The target was cell division protein ZapA from Hoylesella saccharolytica.

Target sequence: MAKDKRDKLKIRLTVYGKEFSVNTPREDEEYYRKAALLVTDLVNFYAERFNKHKEKDEIFLMTLIDVAFRFAKTAANTDAEPYKEVINMLSEEIEACLHETSDE

Starting antibody Fv, numbered sequentially along each chain: VH: QVQLVQSGAEVKKPGSSVKVSCKASGGTIYRYLVSWVRQAPGQGLEWMGGIIPIYGITNYAQKFQGRVTITADESTSTAYMELSSLRSEDTAVYYCARSSSSRLLGPFGVWGKGTTVTVSS VL: QSVLTQPPSVSAAPGQKVTISCSGSSSNIEFNFVSWYQQLPGTAPKLLIYDDNKRPSGIPDRFSGSKSGTSATLGITGLQTGDEADYYCGTVFWFGGPSAVFGGGTKLTVL

Predicted complex (target, then binder):
Amino acid sequence: MAKDKRDKLKIRLTVYGKEFSVNTPREDEEYYRKAALLVTDLVNFYAERFNKHKEKDEIFLMTLIDVAFRFAKTAANTDAEPYKEVINMLSEEIEACLHETSDE
Amino acid sequence: QVQLVQSGAEVKKPGSSVKVSCKASGGTIYRYLVSWVRQAPGQGLEWMGGIIPIYGITNYAQKFQGRVTITADESTSTAYMELSSLRSEDTAVYYCARSSSSRLLGPFGVWGKGTTVTVSS
Amino acid sequence: QSVLTQPPSVSAAPGQKVTISCSGSSSNIEFNFVSWYQQLPGTAPKLLIYDDNKRPSGIPDRFSGSKSGTSATLGITGLQTGDEADYYCGTVFWFGGPSAVFGGGTKLTVL
Repeated sequence: MAKDKRDKLKIRLTVYGKEFSVNTPREDEEYYRKAALLVTDLVNFYAERFNKHKEKDEIFLMTLIDVAFRFAKTAANTDAEPYKEVINMLSEEIEACLHETSDE
Repeated sequence: QVQLVQSGAEVKKPGSSVKVSCKASGGTIYRYLVSWVRQAPGQGLEWMGGIIPIYGITNYAQKFQGRVTITADESTSTAYMELSSLRSEDTAVYYCARSSSSRLLGPFGVWGKGTTVTVSS
Repeated sequence: QSVLTQPPSVSAAPGQKVTISCSGSSSNIEFNFVSWYQQLPGTAPKLLIYDDNKRPSGIPDRFSGSKSGTSATLGITGLQTGDEADYYCGTVFWFGGPSAVFGGGTKLTVL
């Protein structure tokens, strides 16, 4: 059997008082721990403010939408970043070439 | 206990940029909301934007979107605010403020002393 | 965009009581914690009240906060000349990211 090039760990995460086990490459452990912390922070944020107006499952859905919205927005904007840098560089090069050519 | 030490006063020309630093002493900024709040002479407090360094999450007030960049350096416990395309109405005292608790969004319990930025032609 | 409305000034004699109002909306006051800040002349703001009605350590109990609906109120009893300052209400909230807004400020004069 071909060896997985990434060693994996079983880690426990606590998310709003609930424990979960995941298997993860060592290099991804930090991302899982930050995600658990962020979700817990957001659930606490919404619960503190809306516990008298919203049911618990609604508070969880608000947290899910918040995270999903951030992911969707980040994915759309990240694809444009390298393009903008390249366009700026090409624009500067084209302007330089035009100045040299016009001197002719 | 925690102190926010800001960089010194700046005098700038219109069209230029300014970058103000805010270093935490006796504590950290890593898991706290750090915000930048400005106050023009004789005016009120105006929130510009903030960062939560652990998550790399930033947000800016719409008025400053596109001109302000807020960053943080975890290794030095320092936040930065850069404001570009300066105009005379950007003359103000610029405060950094940190939330007083590790809740996601706590009150601004710790304030720097302010950095005066003067924009004149 | 959220706007918090405060009266531009209030005044009262030493020993008296004053209240400072802060009017907003459901998205900034009703569903978010309100904080109050005191700014003495020539100084940085200082947290005075948080979580609508709680005082940080070192703030005397003659300062109080309350909230009803979309309106918050700072109360100050036993006014002293040293209370002469600008007072700001503020909220920190989350709408796709951290956000905050301050009221326009109220100048308190102690006559």

All structures were computed, so every binding effect is a prediction rather than a measurement.

## Mutant 1: heavy 31

Changing heavy arginine 31 to aspartate was predicted to weaken recognition sharply. The arginine had rested against target Leu37 and formed a salt bridge with Asp41, whereas the mutant could not be placed reliably. A carboxylate facing Asp41 probably turned attraction into repulsion.

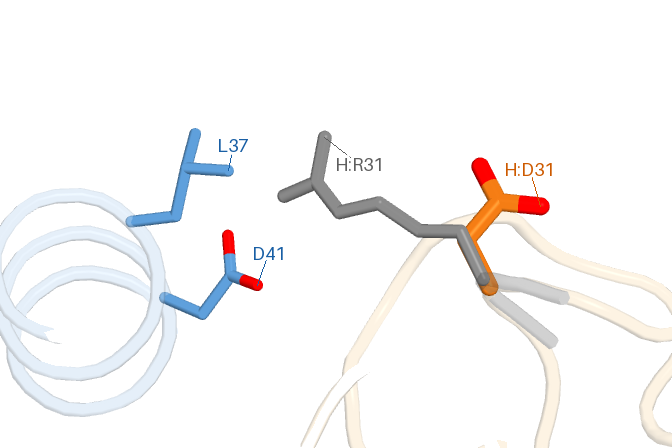
Heavy arginine 31 (gray) to aspartate (orange), with target Leu37 and Asp41 (blue). Here and below, any dashes link polar atoms that lie close in one sampled model; the discussion ignores those that don't recur across predictions.

## Mutant 2: heavy 55, light 32

Our model estimated that heavy tyrosine 55 to asparagine, with light asparagine 32 to tyrosine, greatly diminished binding. Heavy Tyr55 had covered target Leu37 and Leu38 and hydrogen-bonded to Asp41 and the Leu38 backbone. Light Asn32 had hydrogen-bonded to target Arg49. No dependable complex emerged, and the two effects could not be separated.

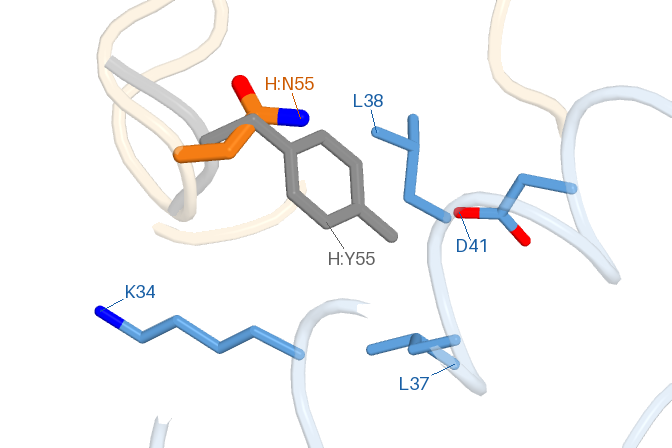
Heavy tyrosine 55 to asparagine, overlaid on the earlier pose beside target Leu37, Leu38 and Asp41.

## Mutant 3: heavy 31, light 94

When heavy arginine 31 to methionine and light tryptophan 94 to glutamate were introduced, predicted affinity fell steeply. The binding mode became uncertain. Light Trp94 had contacted target Leu42, Phe45 and Asp66, hydrogen-bonding to the last. Glutamate plausibly suited this hydrophobic, partly acidic patch poorly, and methionine could not replace the salt bridge to target Asp41.

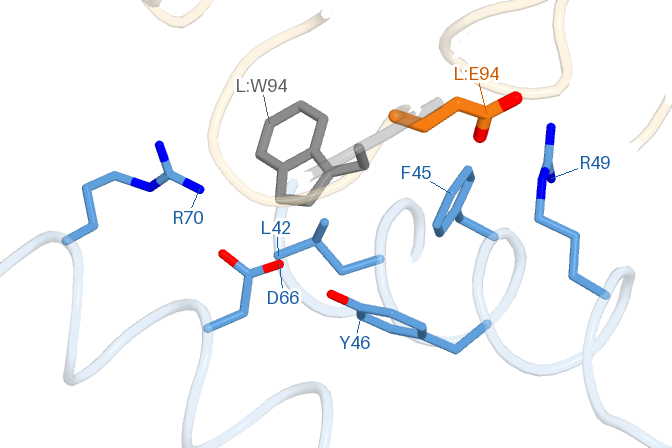
Light tryptophan 94 to glutamate, overlaid on the earlier pose beside target Leu42, Phe45 and Asp66.

## Mutant 4: heavy 103 and 104

With heavy arginine 103 to glutamine and heavy leucine 104 to tryptophan, recognition was expected to continue essentially unaltered. Glutamine gave up a marginal contact with target Glu48, while tryptophan lay against target Asp41 and Leu42 as leucine had. Heavy 104 apparently had room for a ring, but neither substitution was kept.

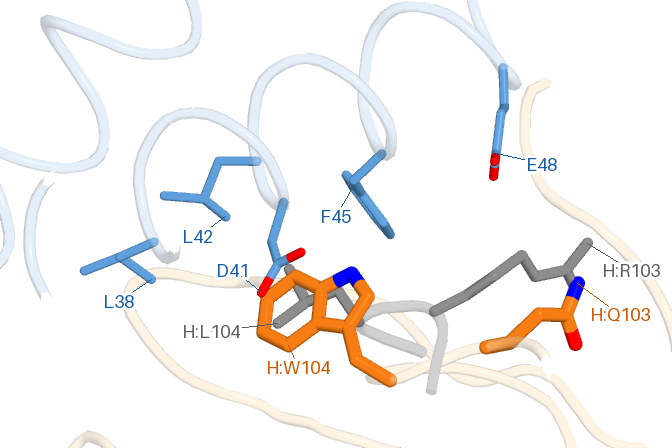
Heavy leucine 104 to tryptophan and arginine 103 to glutamine, with target Asp41, Leu42 and Glu48.

## Mutant 5: heavy 55, light 96

The model indicated that heavy tyrosine 55 to asparagine, with light glycine 96 to glutamate, severely reduced binding. It found no trustworthy pose. Asparagine removed the ring lying over target Leu37 and Leu38. The backbone of light Gly96 had hydrogen-bonded to target Arg70, and a side chain might have strained that loop, although its effect was not isolated.

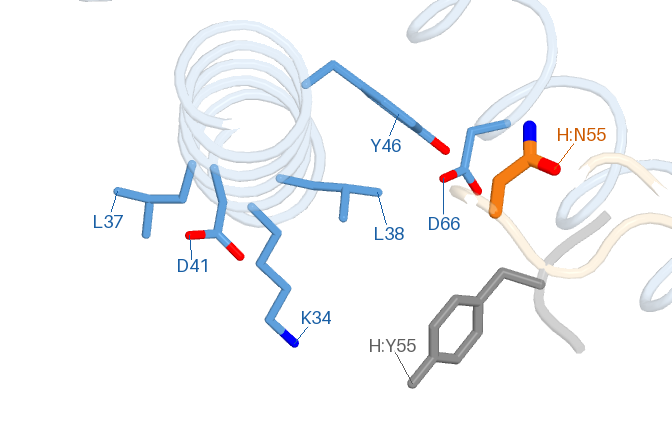
Heavy tyrosine 55 to asparagine, with target Leu37, Leu38 and Asp41.

## Mutant 6: heavy 55, light 93

When heavy tyrosine 55 to valine and light phenylalanine 93 to arginine were combined, predicted affinity held. Valine retained only target Leu37, and arginine grazed target Phe45 as phenylalanine had. Heavy Arg31 lost its contacts, including the salt bridge. New packing may have compensated: heavy Ile54 reached target Leu37, heavy Ile57 moved from target Arg70 to Leu38, and heavy Arg103 met target Asn44. The starting design remained the running best.

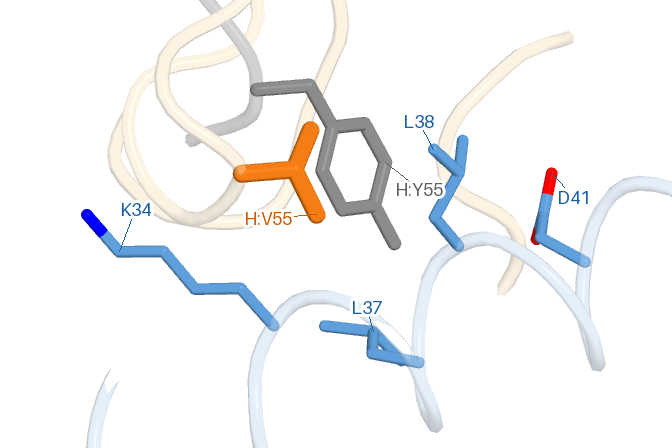
Heavy tyrosine 55 to valine, with target Leu37, Leu38 and Asp41.

## Mutant 7: heavy 55 and 103

With heavy tyrosine 55 to leucine and heavy arginine 103 to serine, recognition was predicted to deteriorate badly. The antibody's placement was unresolved. Leucine lacked tyrosine's hydrogen-bonding hydroxyl, but so had valine, and heavy Arg103 had only brushed target Glu48. The contacts did not explain the contrast with mutant 6.

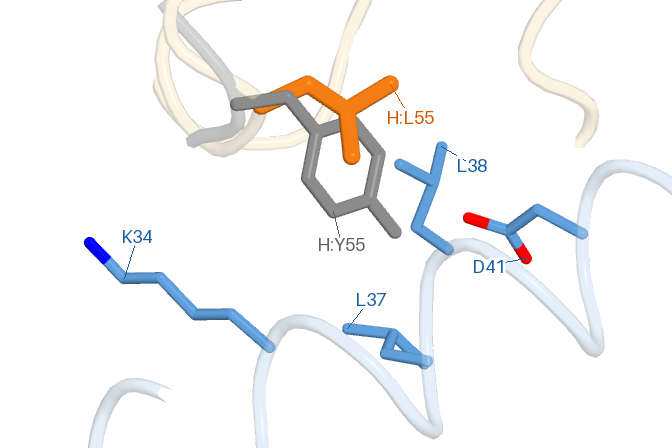
Heavy tyrosine 55 to leucine, overlaid on the earlier pose beside target Leu37, Leu38 and Asp41.

## Mutant 8: heavy 31, light 94

Our model estimated that heavy arginine 31 to tyrosine, with light tryptophan 94 to histidine, greatly weakened binding. No reliable arrangement was obtained. Tyrosine removed the charge opposite target Asp41, and histidine offered a smaller, more polar ring to target Leu42 and Phe45. Either could have contributed.

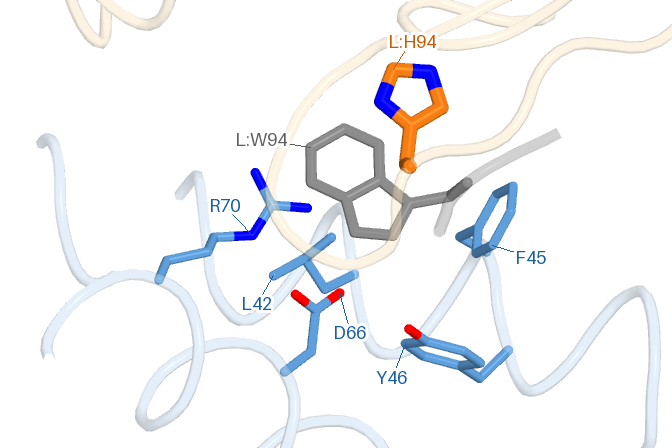
Light tryptophan 94 to histidine, with target Leu42, Phe45 and Asp66.

## Mutant 9: heavy 105

When heavy leucine 105 to methionine was introduced, predicted affinity rose, and this mutant became the running best. Both side chains leaned on target Phe45, but flexible methionine may have fitted the ring better. Other shifts did not explain the gain: light Trp94 stopped packing against target Asp66, and heavy Arg103 approached the similarly charged target Arg49.

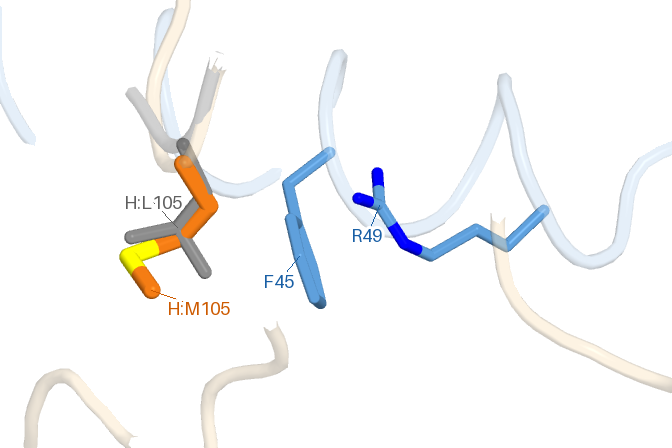
Heavy leucine 105 to methionine, with target Phe45 and Arg49.

## Mutant 10: heavy 31 and 55

With heavy arginine 31 to isoleucine and heavy tyrosine 55 to glycine, recognition was expected to decline steeply. The complex could not be modelled with confidence. Both original side chains had engaged target Leu37 and Asp41, so replacing them together probably left this part of the helix with little packing or polar support.

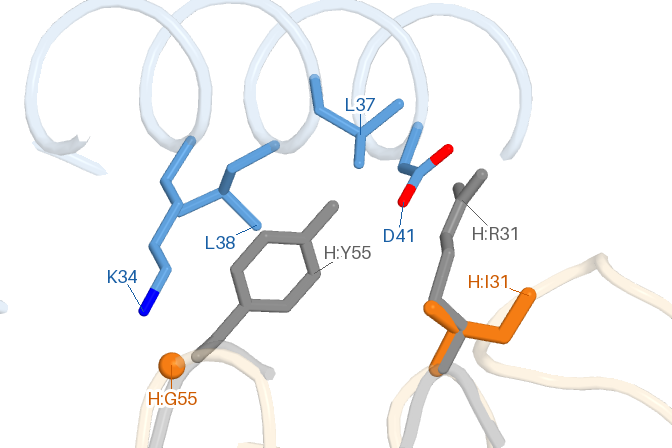
Heavy tyrosine 55 to glycine and arginine 31 to isoleucine, overlaid on the earlier pose beside target Leu37, Leu38 and Asp41.

## Mutant 11: light 31 and 93

The model estimated that light phenylalanine 31 to tyrosine, with light phenylalanine 93 to tryptophan, boosted binding. Tyrosine preserved the contacts with target Phe50 and His53. Where light Phe93 had skimmed target Phe45, the larger indole spread across Phe45, Arg49 and Phe50. That added coverage was a plausible cause, though neither substitution was tested alone. Both entered the running best.

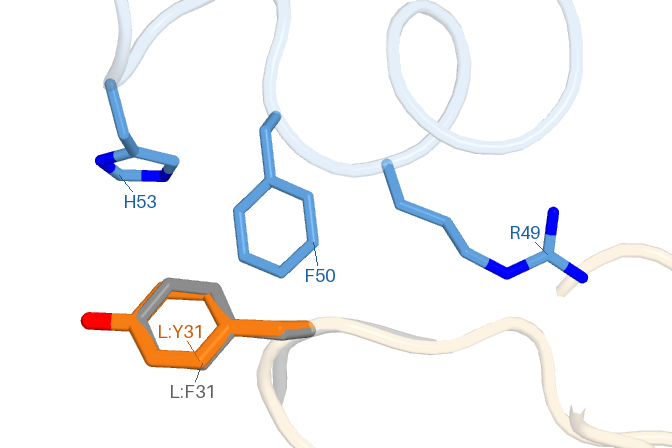
Light phenylalanine 31 to tyrosine, with target Arg49, Phe50 and His53.

## Mutant 12: light 92 and 97

When light valine 92 to leucine and light glycine 97 to aspartate were added, predicted affinity dropped sharply. Leucine, like valine, scarcely reached target Arg49. Aspartate turned a faint contact with target Arg70 into salt bridges with Arg70 and Lys73, but heavy Ile54 lost its hold on target Lys34. The new charge pairs may have come at the expense of fit elsewhere.

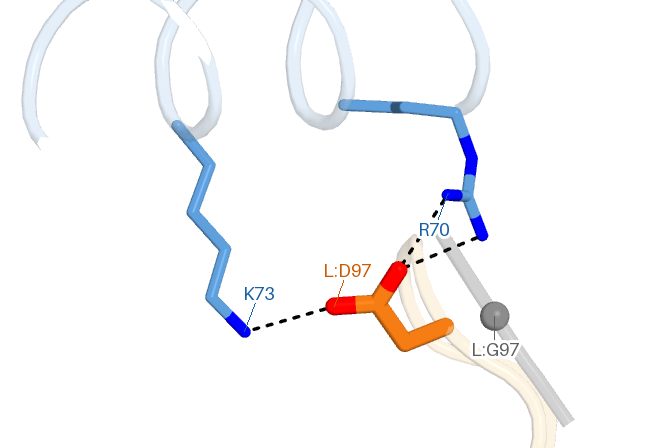
Light glycine 97 to aspartate, with target Arg70 and Lys73.

## Mutant 13: heavy 55, light 31

With heavy tyrosine 55 to histidine and light tyrosine 31 to proline, recognition was predicted to worsen greatly. Histidine kept most contacts but lost the hydrogen bond to the target Leu38 backbone, and heavy Ile54 shifted from target Lys34 to Leu37. Proline only grazed target Arg49 and Phe50, and light Trp93 also lost Phe50. Reduced aromatic packing there probably contributed.

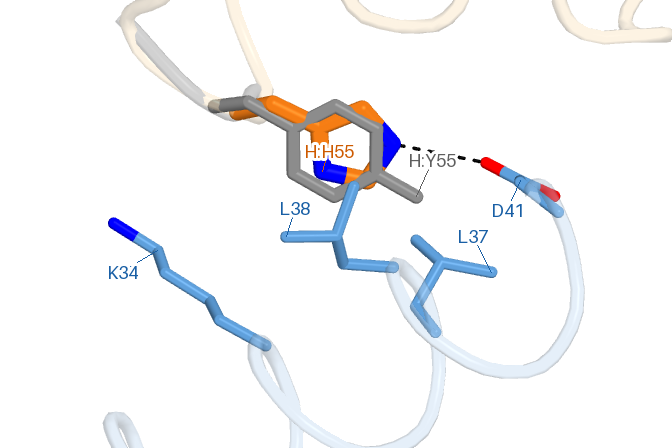
Heavy tyrosine 55 to histidine, with the old binder overlaid on the new pose beside target Leu37, Leu38 and Asp41.

## Mutant 14: heavy 54

Our model estimated that heavy isoleucine 54 to aspartate diminished binding. The backbone hydrogen bond to target Lys34 survived, but packing against that lysine disappeared and no salt bridge replaced it. Nonpolar contact with the lysine seemed more useful here than an opposite charge.

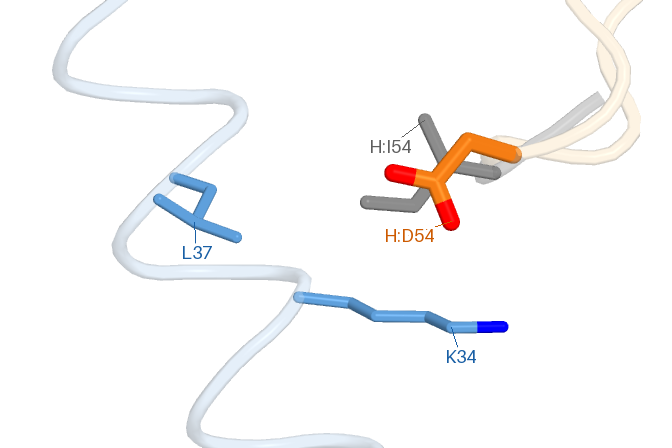
Heavy isoleucine 54 to aspartate, with target Lys34 and Leu37.

## Mutant 15: heavy 104, light 94

When heavy leucine 104 to phenylalanine and light tryptophan 94 to tyrosine were introduced, predicted affinity increased. Phenylalanine kept the contacts with target Asp41, Leu42 and Phe45. Tyrosine stayed against target Leu42 and Phe45, traded the Asp66 hydrogen bond for packing, and gained a backbone hydrogen bond to target Tyr46. Heavy Ile57 also reached target Leu38. The two rings may have fitted this shared surface better, and both joined the running best.

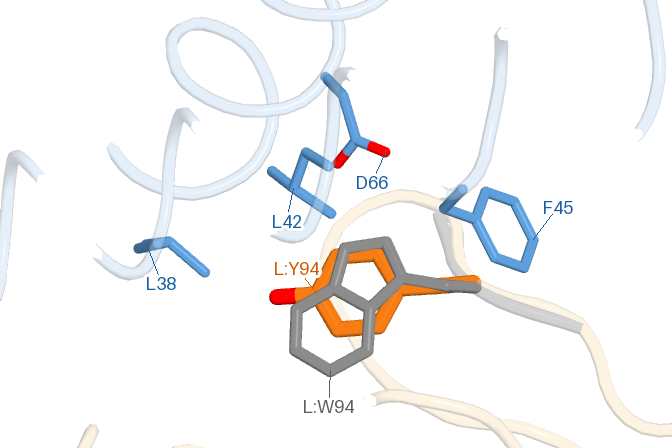
Light tryptophan 94 to tyrosine, with target Leu42, Phe45 and Asp66.

## Mutant 16: heavy 104

Changing heavy phenylalanine 104 to asparagine was expected to impair recognition severely. Asparagine hydrogen-bonded to target Asp41 but abandoned the packing against Asp41, Leu42 and Phe45. Light Tyr94 also lost target Tyr46 and Asp66. Since leucine, tryptophan and phenylalanine had all been accommodated, heavy 104 appeared to need hydrophobic bulk.

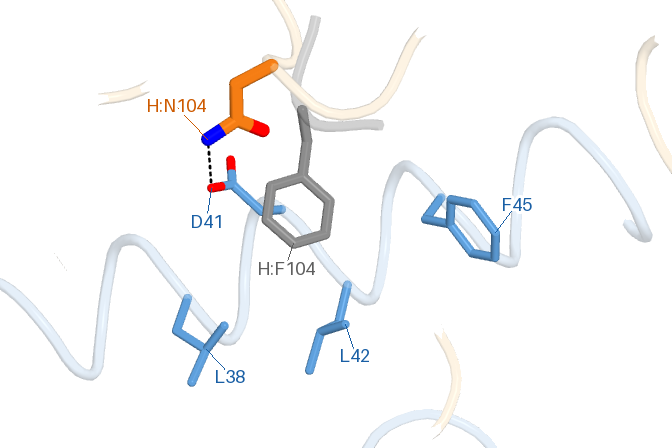
Heavy phenylalanine 104 to asparagine, with target Asp41, Leu42 and Phe45.

## Mutant 17: light 94

The model indicated that light tyrosine 94 to arginine greatly reduced binding. Of tyrosine's contacts, only a glancing one with target Phe45 remained. Heavy Phe104 also lost target Leu42, and light Trp93 lost target Phe45. A charge in this hydrophobic patch apparently disturbed the neighboring packing as well.

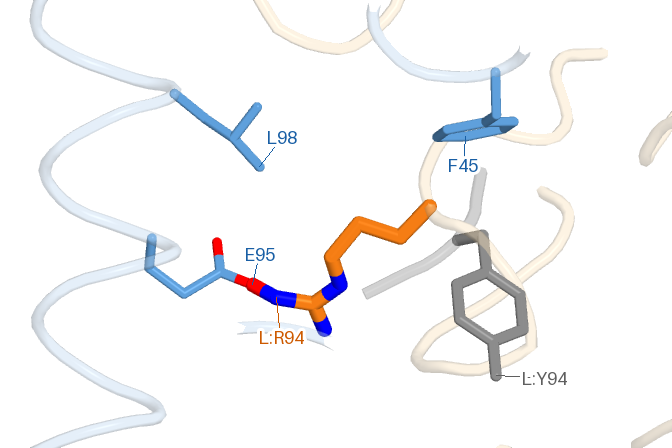
Light tyrosine 94 to arginine, with the old binder overlaid on the new pose beside target Phe45, Glu95 and Leu98.

## Mutant 18: heavy 30, light 95

When heavy tyrosine 30 to glutamine and light phenylalanine 95 to alanine were combined, predicted affinity fell. Glutamine lost only tenuous contacts with target Glu30 and Lys34. Light Phe95 had nestled against target Ile65, Asp66 and Phe69, a surface alanine hardly reached. Losing that ring was the likelier cause, although it was not isolated.

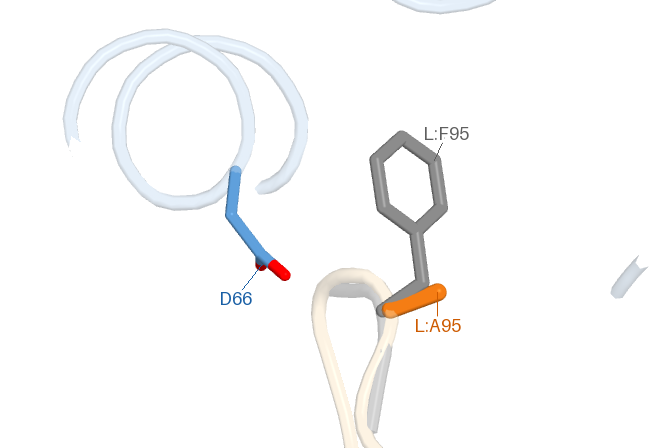
Light phenylalanine 95 to alanine, with the old binder overlaid on the new pose beside target Asp66.

## Final design and target preferences

Mutant 15 was the best overall, with a confidently modelled interface and predicted binding far better than at the start. It carried heavy leucine 104 to phenylalanine and leucine 105 to methionine, plus light phenylalanine 31 to tyrosine, phenylalanine 93 to tryptophan and tryptophan 94 to tyrosine.

Final sequence: VH: QVQLVQSGAEVKKPGSSVKVSCKASGGTIYRYLVSWVRQAPGQGLEWMGGIIPIYGITNYAQKFQGRVTITADESTSTAYMELSSLRSEDTAVYYCARSSSSRFMGPFGVWGKGTTVTVSS VL: QSVLTQPPSVSAAPGQKVTISCSGSSSNIEYNFVSWYQQLPGTAPKLLIYDDNKRPSGIPDRFSGSKSGTSATLGITGLQTGDEADYYCGTVWYFGGPSAVFGGGTKLTVL

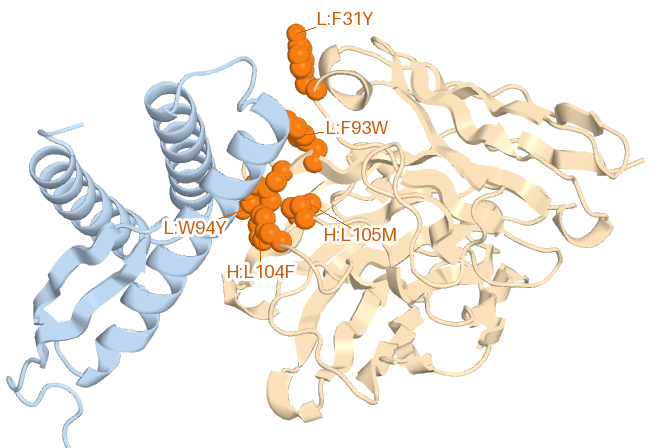
The final complex, with the target pale blue, the binder pale orange and the substituted side chains as orange spheres.

The predictions chiefly favored hydrophobic coverage of target Leu42, Phe45 and Phe50. This came from a large nonpolar residue at heavy 104, methionine at heavy 105, and aromatic rings at light 31, 93 and 94. Light Phe95 extended the coverage to target Ile65 and Phe69.

Around that core, they favored heavy Arg31 opposite target Asp41, nonpolar heavy Ile54 against target Lys34, and heavy Tyr55 over target Leu37 and Leu38, although valine was tolerated at heavy 55 in one pairing. The best design also retained light Asn32 and Phe33 at target Arg49, and light Gly96, whose backbone bonded to target Asp66 and Arg70.

The predictions disfavored aspartate at heavy 31 or 54, a small polar residue at heavy 104, and charge at light 94. Paired substitutions argued less directly against removing the rings at light 31 and 95 or replacing the glycines at light 96 and 97. New salt bridges or hydrogen bonds did not rescue predicted binding in the mutants that gave up packing to form them.